# Fitting an antibody to an acidic acyl carrier protein

How does an antibody grip a surface crowded with negative charge? This site on the acyl carrier protein of Streptomyces sioyaensis mixes aspartates and glutamates with aromatic and aliphatic side chains, and burying a carboxylate without a partner is costly. All structures and binding effects here are computed, not measured.

Target: MKRDEALDMVKESLAEIVPDADFTALGPDDTFRDALEIDSLDFLSFIEILGRRTGFRIEDEDAPYLTTLADSADFLVARTAVTRRTDDPVLESADRLARHPEDADPGRAEPGPRTA

Starting antibody Fv: VH: DVQLQESGPSLVKPSQTLSLTCSVTGDSITRQPWSWIRKFPGNRLEYMGFVNAGGNTDYNPSLKSRISITRDTSKNQYYLDLNSVTTEDTATYYCANGNLRYWGQGTLVTVSA VL: DIVLTQSPATLSVTPGNSVSLSCRASQSVRIYLHWYQQKSHESPRLLIKYAVLLDSGIPSRFSGSGSGTDFTLSINSVETEDFGMYFCQQMLRDISTFGGGTKLEIK

Numbering is sequential along each chain. Antibody residues are marked heavy-chain or light-chain, and the rest are the target's. Each step modifies the incumbent, the best design so far.

## Heavy-chain asparagine 99 to leucine, light-chain lysine 49 to arginine

Q: How does this CDR-H3 and framework pair fare?

A: Predicted affinity decreases, and the starting design stays. Heavy-chain Asn99 hydrogen-bonds to Asp29, and light-chain Lys49 forms a salt bridge with Asp74. Leucine cannot make that hydrogen bond, but the variant has no reliable pose, and neither replacement is isolated.

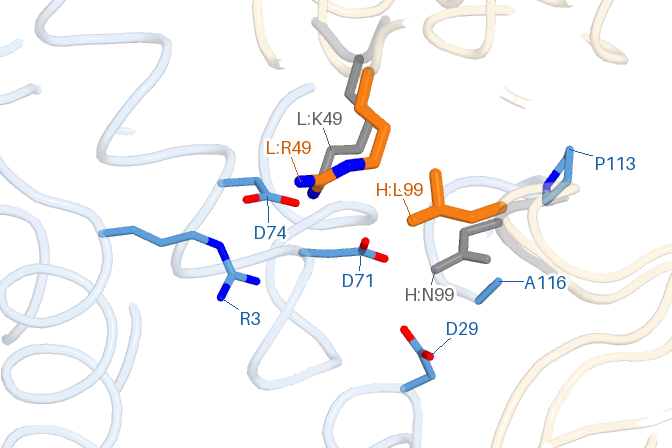
Heavy-chain Leu99 and light-chain Arg49 overlaid on the earlier pose near Asp29 and Asp74, with old side chains gray, new ones orange and target residues blue. These views use one predicted model apiece and draw its polar contacts as dashes; the text follows the consensus of the predictions, so the two can differ.

## Heavy-chain arginine 31 to lysine, light-chain leucine 53 to valine

Q: What do conservative changes in CDR-H1 and CDR-L2 do?

A: The modelled interaction gets stronger, and both carry forward. Heavy-chain Lys31 loses arginine's Asp30 salt bridge and Ala25 hydrogen bond, but still lies against Asp30 and bonds to Thr31. Light-chain Val53 keeps leucine's contacts with Asp74, Val77 and Ala78. As the pose shifts, light-chain Ile31 reaches Arg79 and light-chain Val52 reaches Ala78, which may explain the joint gain.

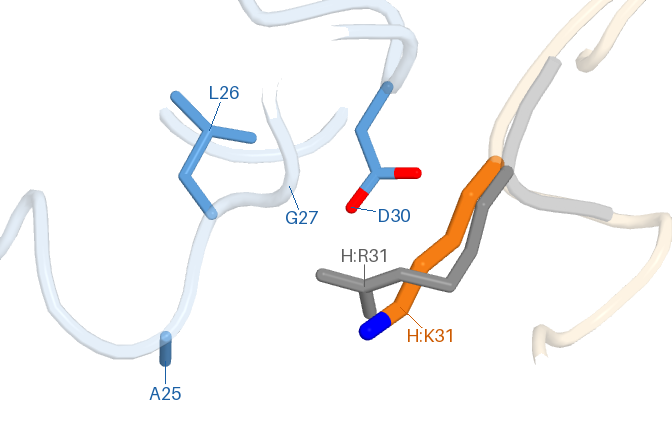
Heavy-chain arginine 31 to lysine, with Ala25 and Asp30.

## Light-chain isoleucine 31 to asparagine

Q: What follows from a polar amide in CDR-L1?

A: Predicted affinity decreases sharply, so the incumbent stays. Isoleucine rests against Phe75 and Arg79. The variant's placement is uncertain, but an amide probably suits the aromatic ring and arginine's hydrocarbon stem less well.

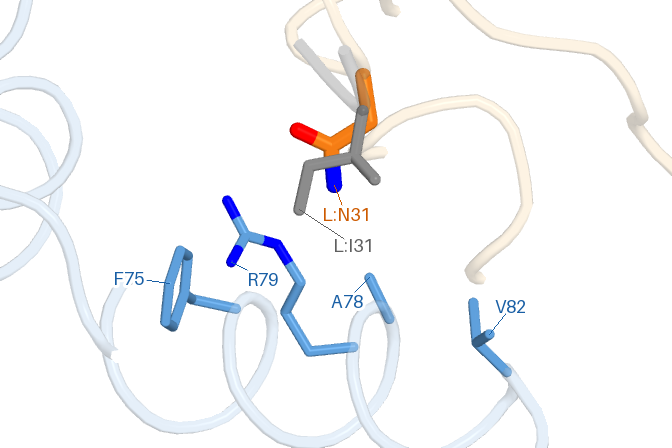
Light-chain isoleucine 31 to asparagine, with Phe75 and Arg79.

## Light-chain valine 53 to lysine

Q: How does a positive charge fare in CDR-L2?

A: It is predicted to diminish binding greatly and is dropped. No dependable pose emerges. Valine touches acidic Asp74 but also Val77 and Ala78, so this spot seems to favor hydrocarbon over charge.

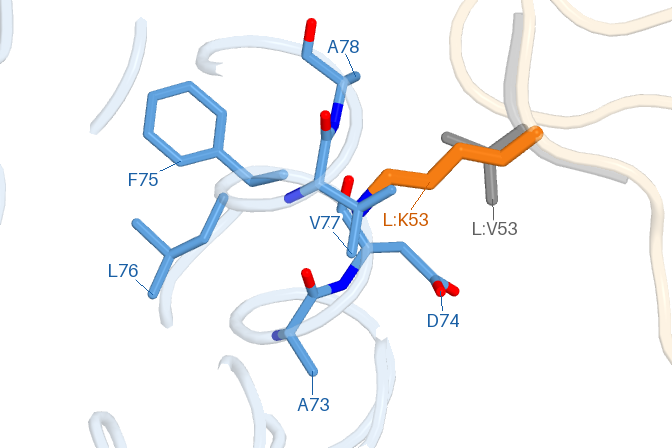
Light-chain Lys53 overlaid on the earlier pose, with Asp74, Val77 and Ala78.

## Light-chain tyrosine 32 to tryptophan, light-chain valine 52 to isoleucine

Q: What comes of enlarging both side chains?

A: The modelled interaction gets much weaker, and neither is kept. Light-chain Tyr32 hydrogen-bonds to Asp62 and lies against Tyr65 and Phe75, while light-chain Val52 touches Ala78. Either enlargement could crowd the interface, though no settled pose confirms this.

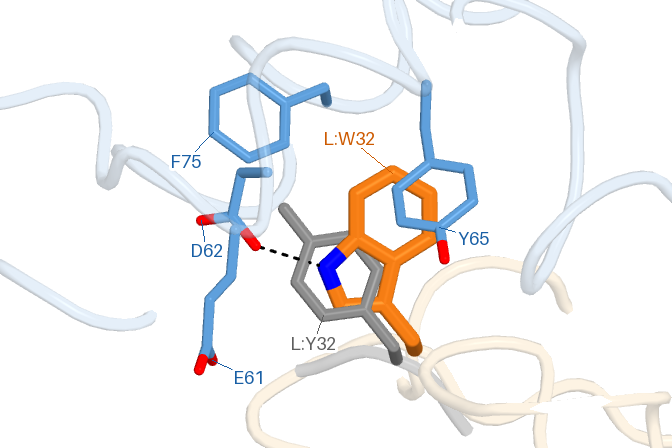
Light-chain tyrosine 32 to tryptophan, with Asp62, Tyr65 and Phe75.

## Light-chain isoleucine 31 to threonine, light-chain serine 96 to alanine

Q: How do smaller residues in CDR-L1 and CDR-L3 compare?

A: Predicted affinity falls steeply, and the incumbent holds. The pose is unresolved. Threonine, like asparagine, offers Phe75 less hydrocarbon, but light-chain Ser96 touches Pro113, and its replacement may also contribute.

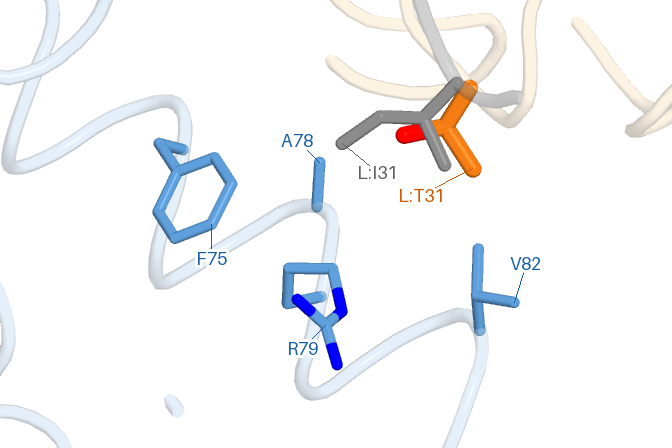
Light-chain Thr31 overlaid on the earlier pose, with Phe75 and Arg79.

## Light-chain tyrosine 32 to proline

Q: What does proline do in CDR-L1?

A: It is predicted to diminish binding severely and is discarded. Proline cannot supply tyrosine's bond to Asp62, and it restricts the backbone, perhaps distorting the loop. Its own contacts are uncertain.

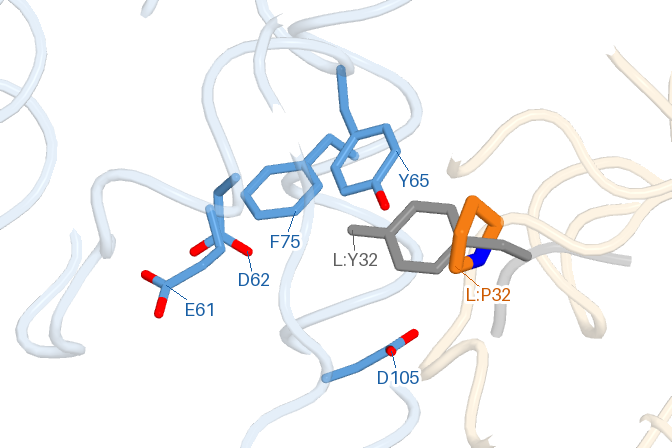
Light-chain tyrosine 32 to proline, with Asp62, Tyr65 and Phe75.

## Light-chain tyrosine 32 to arginine

Q: And a cation at this position?

A: The modelled interaction gets far weaker, leaving tyrosine in place. Arginine could in principle pair with Asp62, but no credible pose results. A nearby acid evidently does not guarantee a useful salt bridge.

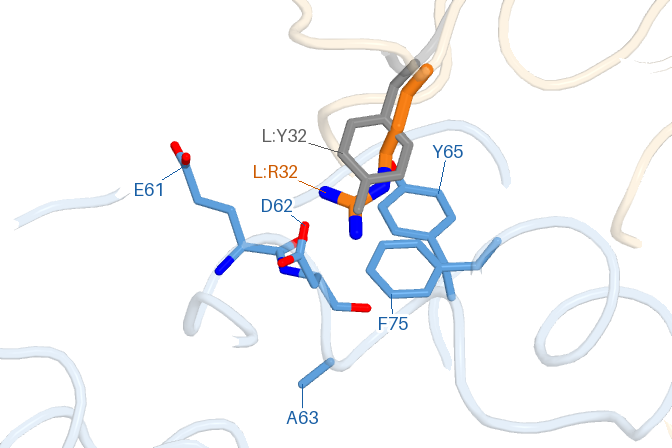
Light-chain Arg32 overlaid on the earlier pose, with Glu61, Asp62 and Tyr65.

## Heavy-chain asparagine 97 to threonine, light-chain tyrosine 50 to glutamate

Q: What happens with this CDR-H3 and CDR-L2 pair?

A: Predicted affinity decreases greatly, and both are dropped. Heavy-chain Asn97 only grazes Asp29, whereas light-chain Tyr50 lies against Asp74 and Ala78. Repulsion between glutamate and Asp74 is plausible, but the pose is unreliable and the replacements are not separated.

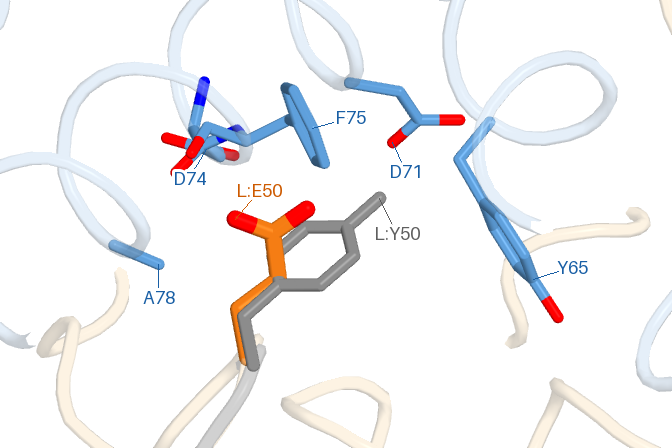
Light-chain Glu50 overlaid on the earlier pose, with Asp71, Asp74 and Ala78.

## Heavy-chain asparagine 56 to tyrosine, light-chain leucine 92 to tyrosine

Q: What is the effect of tyrosines in CDR-H2 and CDR-L3?

A: Predicted affinity is about unchanged, so the incumbent remains. Heavy-chain position 56 makes no lasting contact either way. Light-chain Tyr92 hydrogen-bonds to Glu61 and, through backbone, to Tyr65, both of which leucine only brushes. The shifted pose adds a salt bridge from light-chain Lys49 to Asp71 but loses CDR-L1 packing against Glu59, Asp62 and Arg79, so gains and losses may cancel.

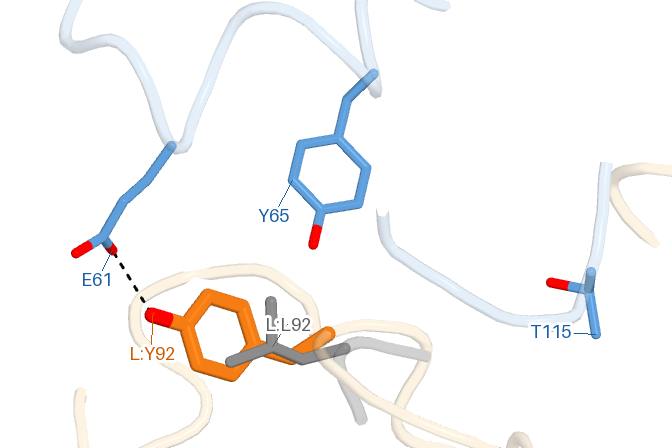
Light-chain leucine 92 to tyrosine, with Glu61 and Tyr65.

## Heavy-chain arginine 101 to phenylalanine, light-chain tyrosine 32 to threonine

Q: How do these CDR-H3 and CDR-L1 replacements fare?

A: The modelled interaction gets much weaker, and neither survives. Heavy-chain Arg101 only skims Asp29, though its charge may matter, and threonine is probably too short to reproduce tyrosine's contacts. With no trustworthy pose, the cause stays open.

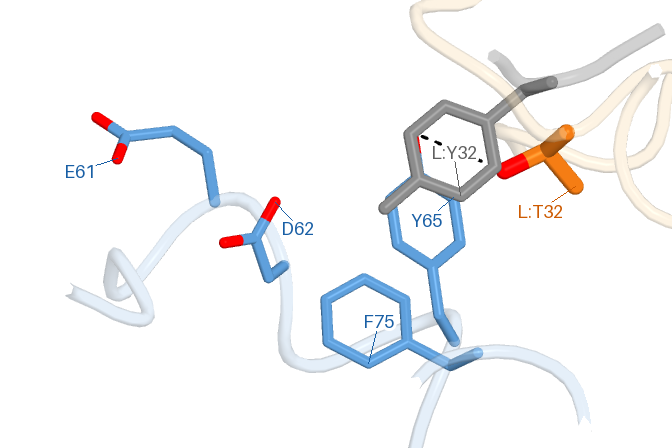
Light-chain tyrosine 32 to threonine, with Asp62, Tyr65 and Phe75.

## Heavy-chain asparagine 99 to serine, light-chain tyrosine 32 to leucine

Q: What results from changing both polar side chains?

A: The pair is predicted to diminish binding greatly and is set aside. Serine may fall short of Asp29, and leucine's side chain cannot hydrogen-bond to Asp62. The uncertain pose cannot show which matters.

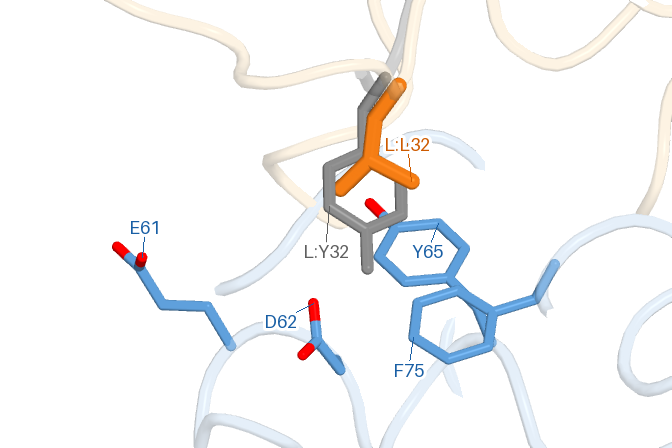
Light-chain Leu32 overlaid on the earlier pose, with Asp62, Tyr65 and Phe75.

## Heavy-chain tyrosine 59 to phenylalanine, heavy-chain asparagine 99 to leucine

Q: How does this leucine fare with a CDR-H2 partner?

A: Predicted affinity decreases, and the incumbent stands. Placement is again doubtful. Heavy-chain Tyr59 has no consistent target contact, so suspicion falls on losing the Asp29 hydrogen bond, although that change is never tested alone.

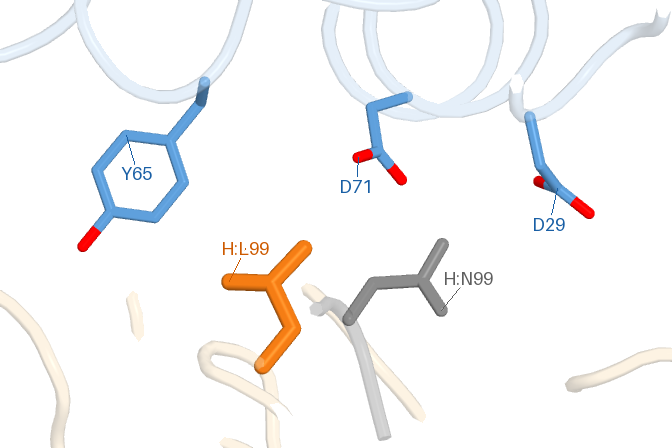
Heavy-chain asparagine 99 to leucine, with Asp29.

## Heavy-chain asparagine 52 to arginine

Q: What does a positive charge do in CDR-H2?

A: The modelled interaction stays about as strong, and arginine is not adopted. Asparagine has no regular contact, while arginine pairs with Glu110, and the shifted pose links light-chain Lys49 to Asp71. These salt bridges may barely repay the cost of displacing water.

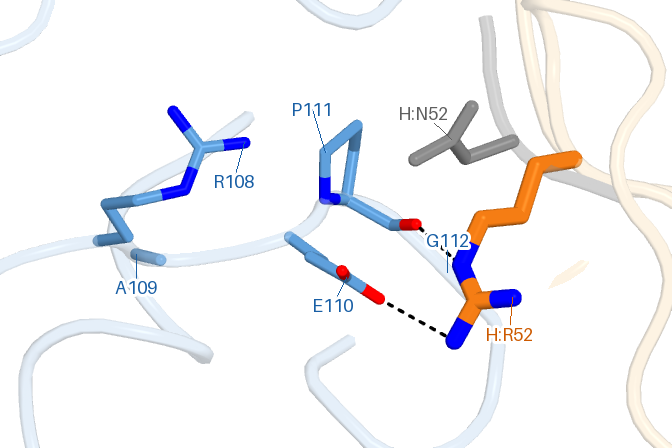
Heavy-chain asparagine 52 to arginine, with Glu110.

## Light-chain methionine 91 to arginine

Q: What about a positive charge in CDR-L3?

A: It is predicted to boost binding and joins the incumbent. Methionine touches Pro113 and makes a backbone hydrogen bond to Tyr65, whereas arginine rests against Thr115 in a shifted pose. These contacts do not explain the gain, though attraction to the acidic surface may help.

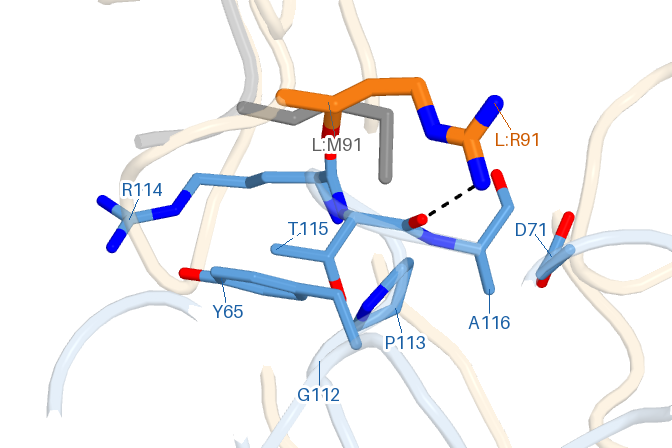
Light-chain methionine 91 to arginine, with Tyr65, Asp71, Pro113 and Thr115.

## Heavy-chain glycine 98 to aspartate, light-chain arginine 91 to alanine

Q: What follows from changing both CDR3 loops?

A: Predicted affinity decreases sharply, and both are rejected. Heavy-chain Gly98 just grazes Ala116, and light-chain Arg91 touches Thr115. No firm pose emerges, but both replacements make the antibody more negative, which probably suits this target poorly.

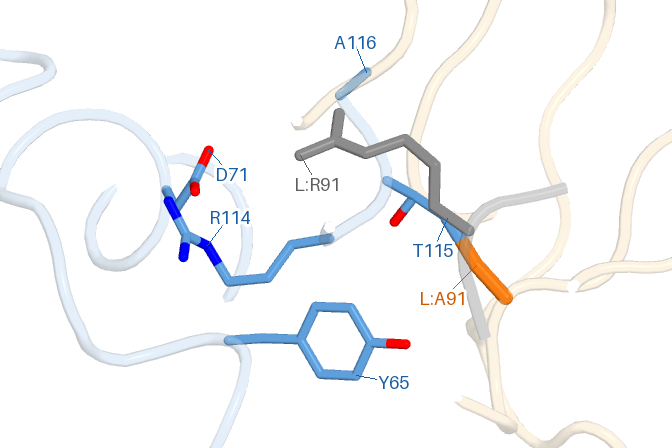
Light-chain arginine 91 to alanine, with Asp71 and Thr115.

## Heavy-chain alanine 53 to proline, light-chain tyrosine 32 to glycine

Q: How do proline in CDR-H2 and glycine in CDR-L1 fare?

A: The modelled interaction gets much stronger, and both are kept. Heavy-chain Pro53 settles against Asp34, which alanine only brushes. Light-chain Gly32 gives up tyrosine's Asp62 bond and scarcely reaches Tyr65. In the shifted pose, heavy-chain Pro33 meets Thr31, light-chain Val29 makes a backbone hydrogen bond to Tyr65, and light-chain Arg30 lies against Asp62, while light-chain Tyr50 leaves Ala78.

Tyrosine is therefore dispensable in this setting. Glycine may let the loop settle as the other substitutes cannot, but the proline, or the inherited light-chain Arg91, could be what makes the difference.

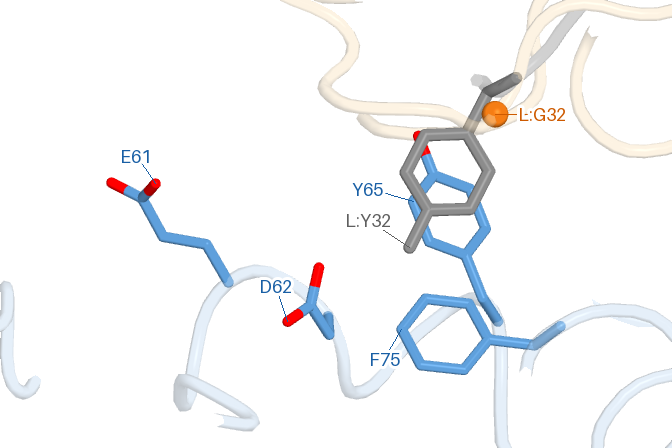
Light-chain tyrosine 32 to glycine, with Asp62, Tyr65 and Phe75.

## What this target wants from a binder

The best design has a confidently modelled interface and far higher predicted affinity than the start. It carries heavy-chain Lys31 and Pro53 with light-chain Gly32, Val53 and Arg91.

Final design: VH: DVQLQESGPSLVKPSQTLSLTCSVTGDSITKQPWSWIRKFPGNRLEYMGFVNPGGNTDYNPSLKSRISITRDTSKNQYYLDLNSVTTEDTATYYCANGNLRYWGQGTLVTVSA VL: DIVLTQSPATLSVTPGNSVSLSCRASQSVRIGLHWYQQKSHESPRLLIKYAVVLDSGIPSRFSGSGSGTDFTLSINSVETEDFGMYFCQQRLRDISTFGGGTKLEIK

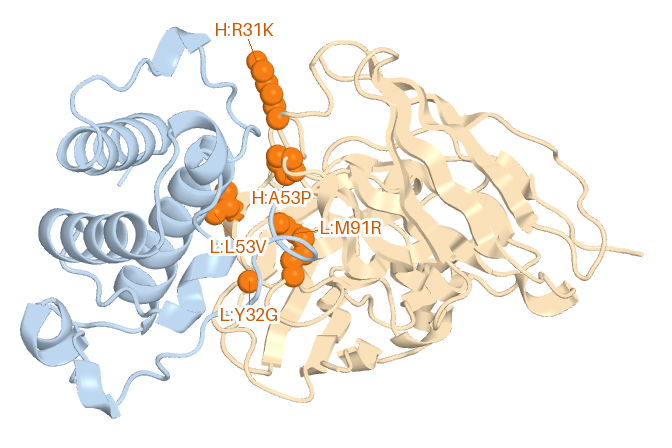
The final complex, with the target pale blue, the antibody pale orange and side chains that differ from the start as orange spheres.

The predictions favor well-placed cations on the light chain: Arg30 pairs with Glu59 and Asp62, Lys49 with Asp74, and Arg91, in the final pose, with Asp71. Beside them, they favor aliphatic light-chain residues at 31, 52 and 53, covering Phe75, Val77 and Ala78. Light-chain Tyr50 bridges the two chemistries, hydrogen-bonding to Asp71 while lying against Tyr65 and Phe75.

On the heavy chain, they favor keeping Asn99 as a hydrogen-bond partner for Asp29, with Lys31 against Asp30 and Thr31. Heavy-chain Pro53 and light-chain Gly32 are supported only as a pair.

The predictions argue against polar residues at light-chain 31, lysine at light-chain 53, and the other substitutes tried at light-chain 32, especially proline and arginine. Added acids look unfavorable too, though they appear only in paired replacements. Positive charge is favored selectively, and an extra salt bridge need not raise predicted affinity.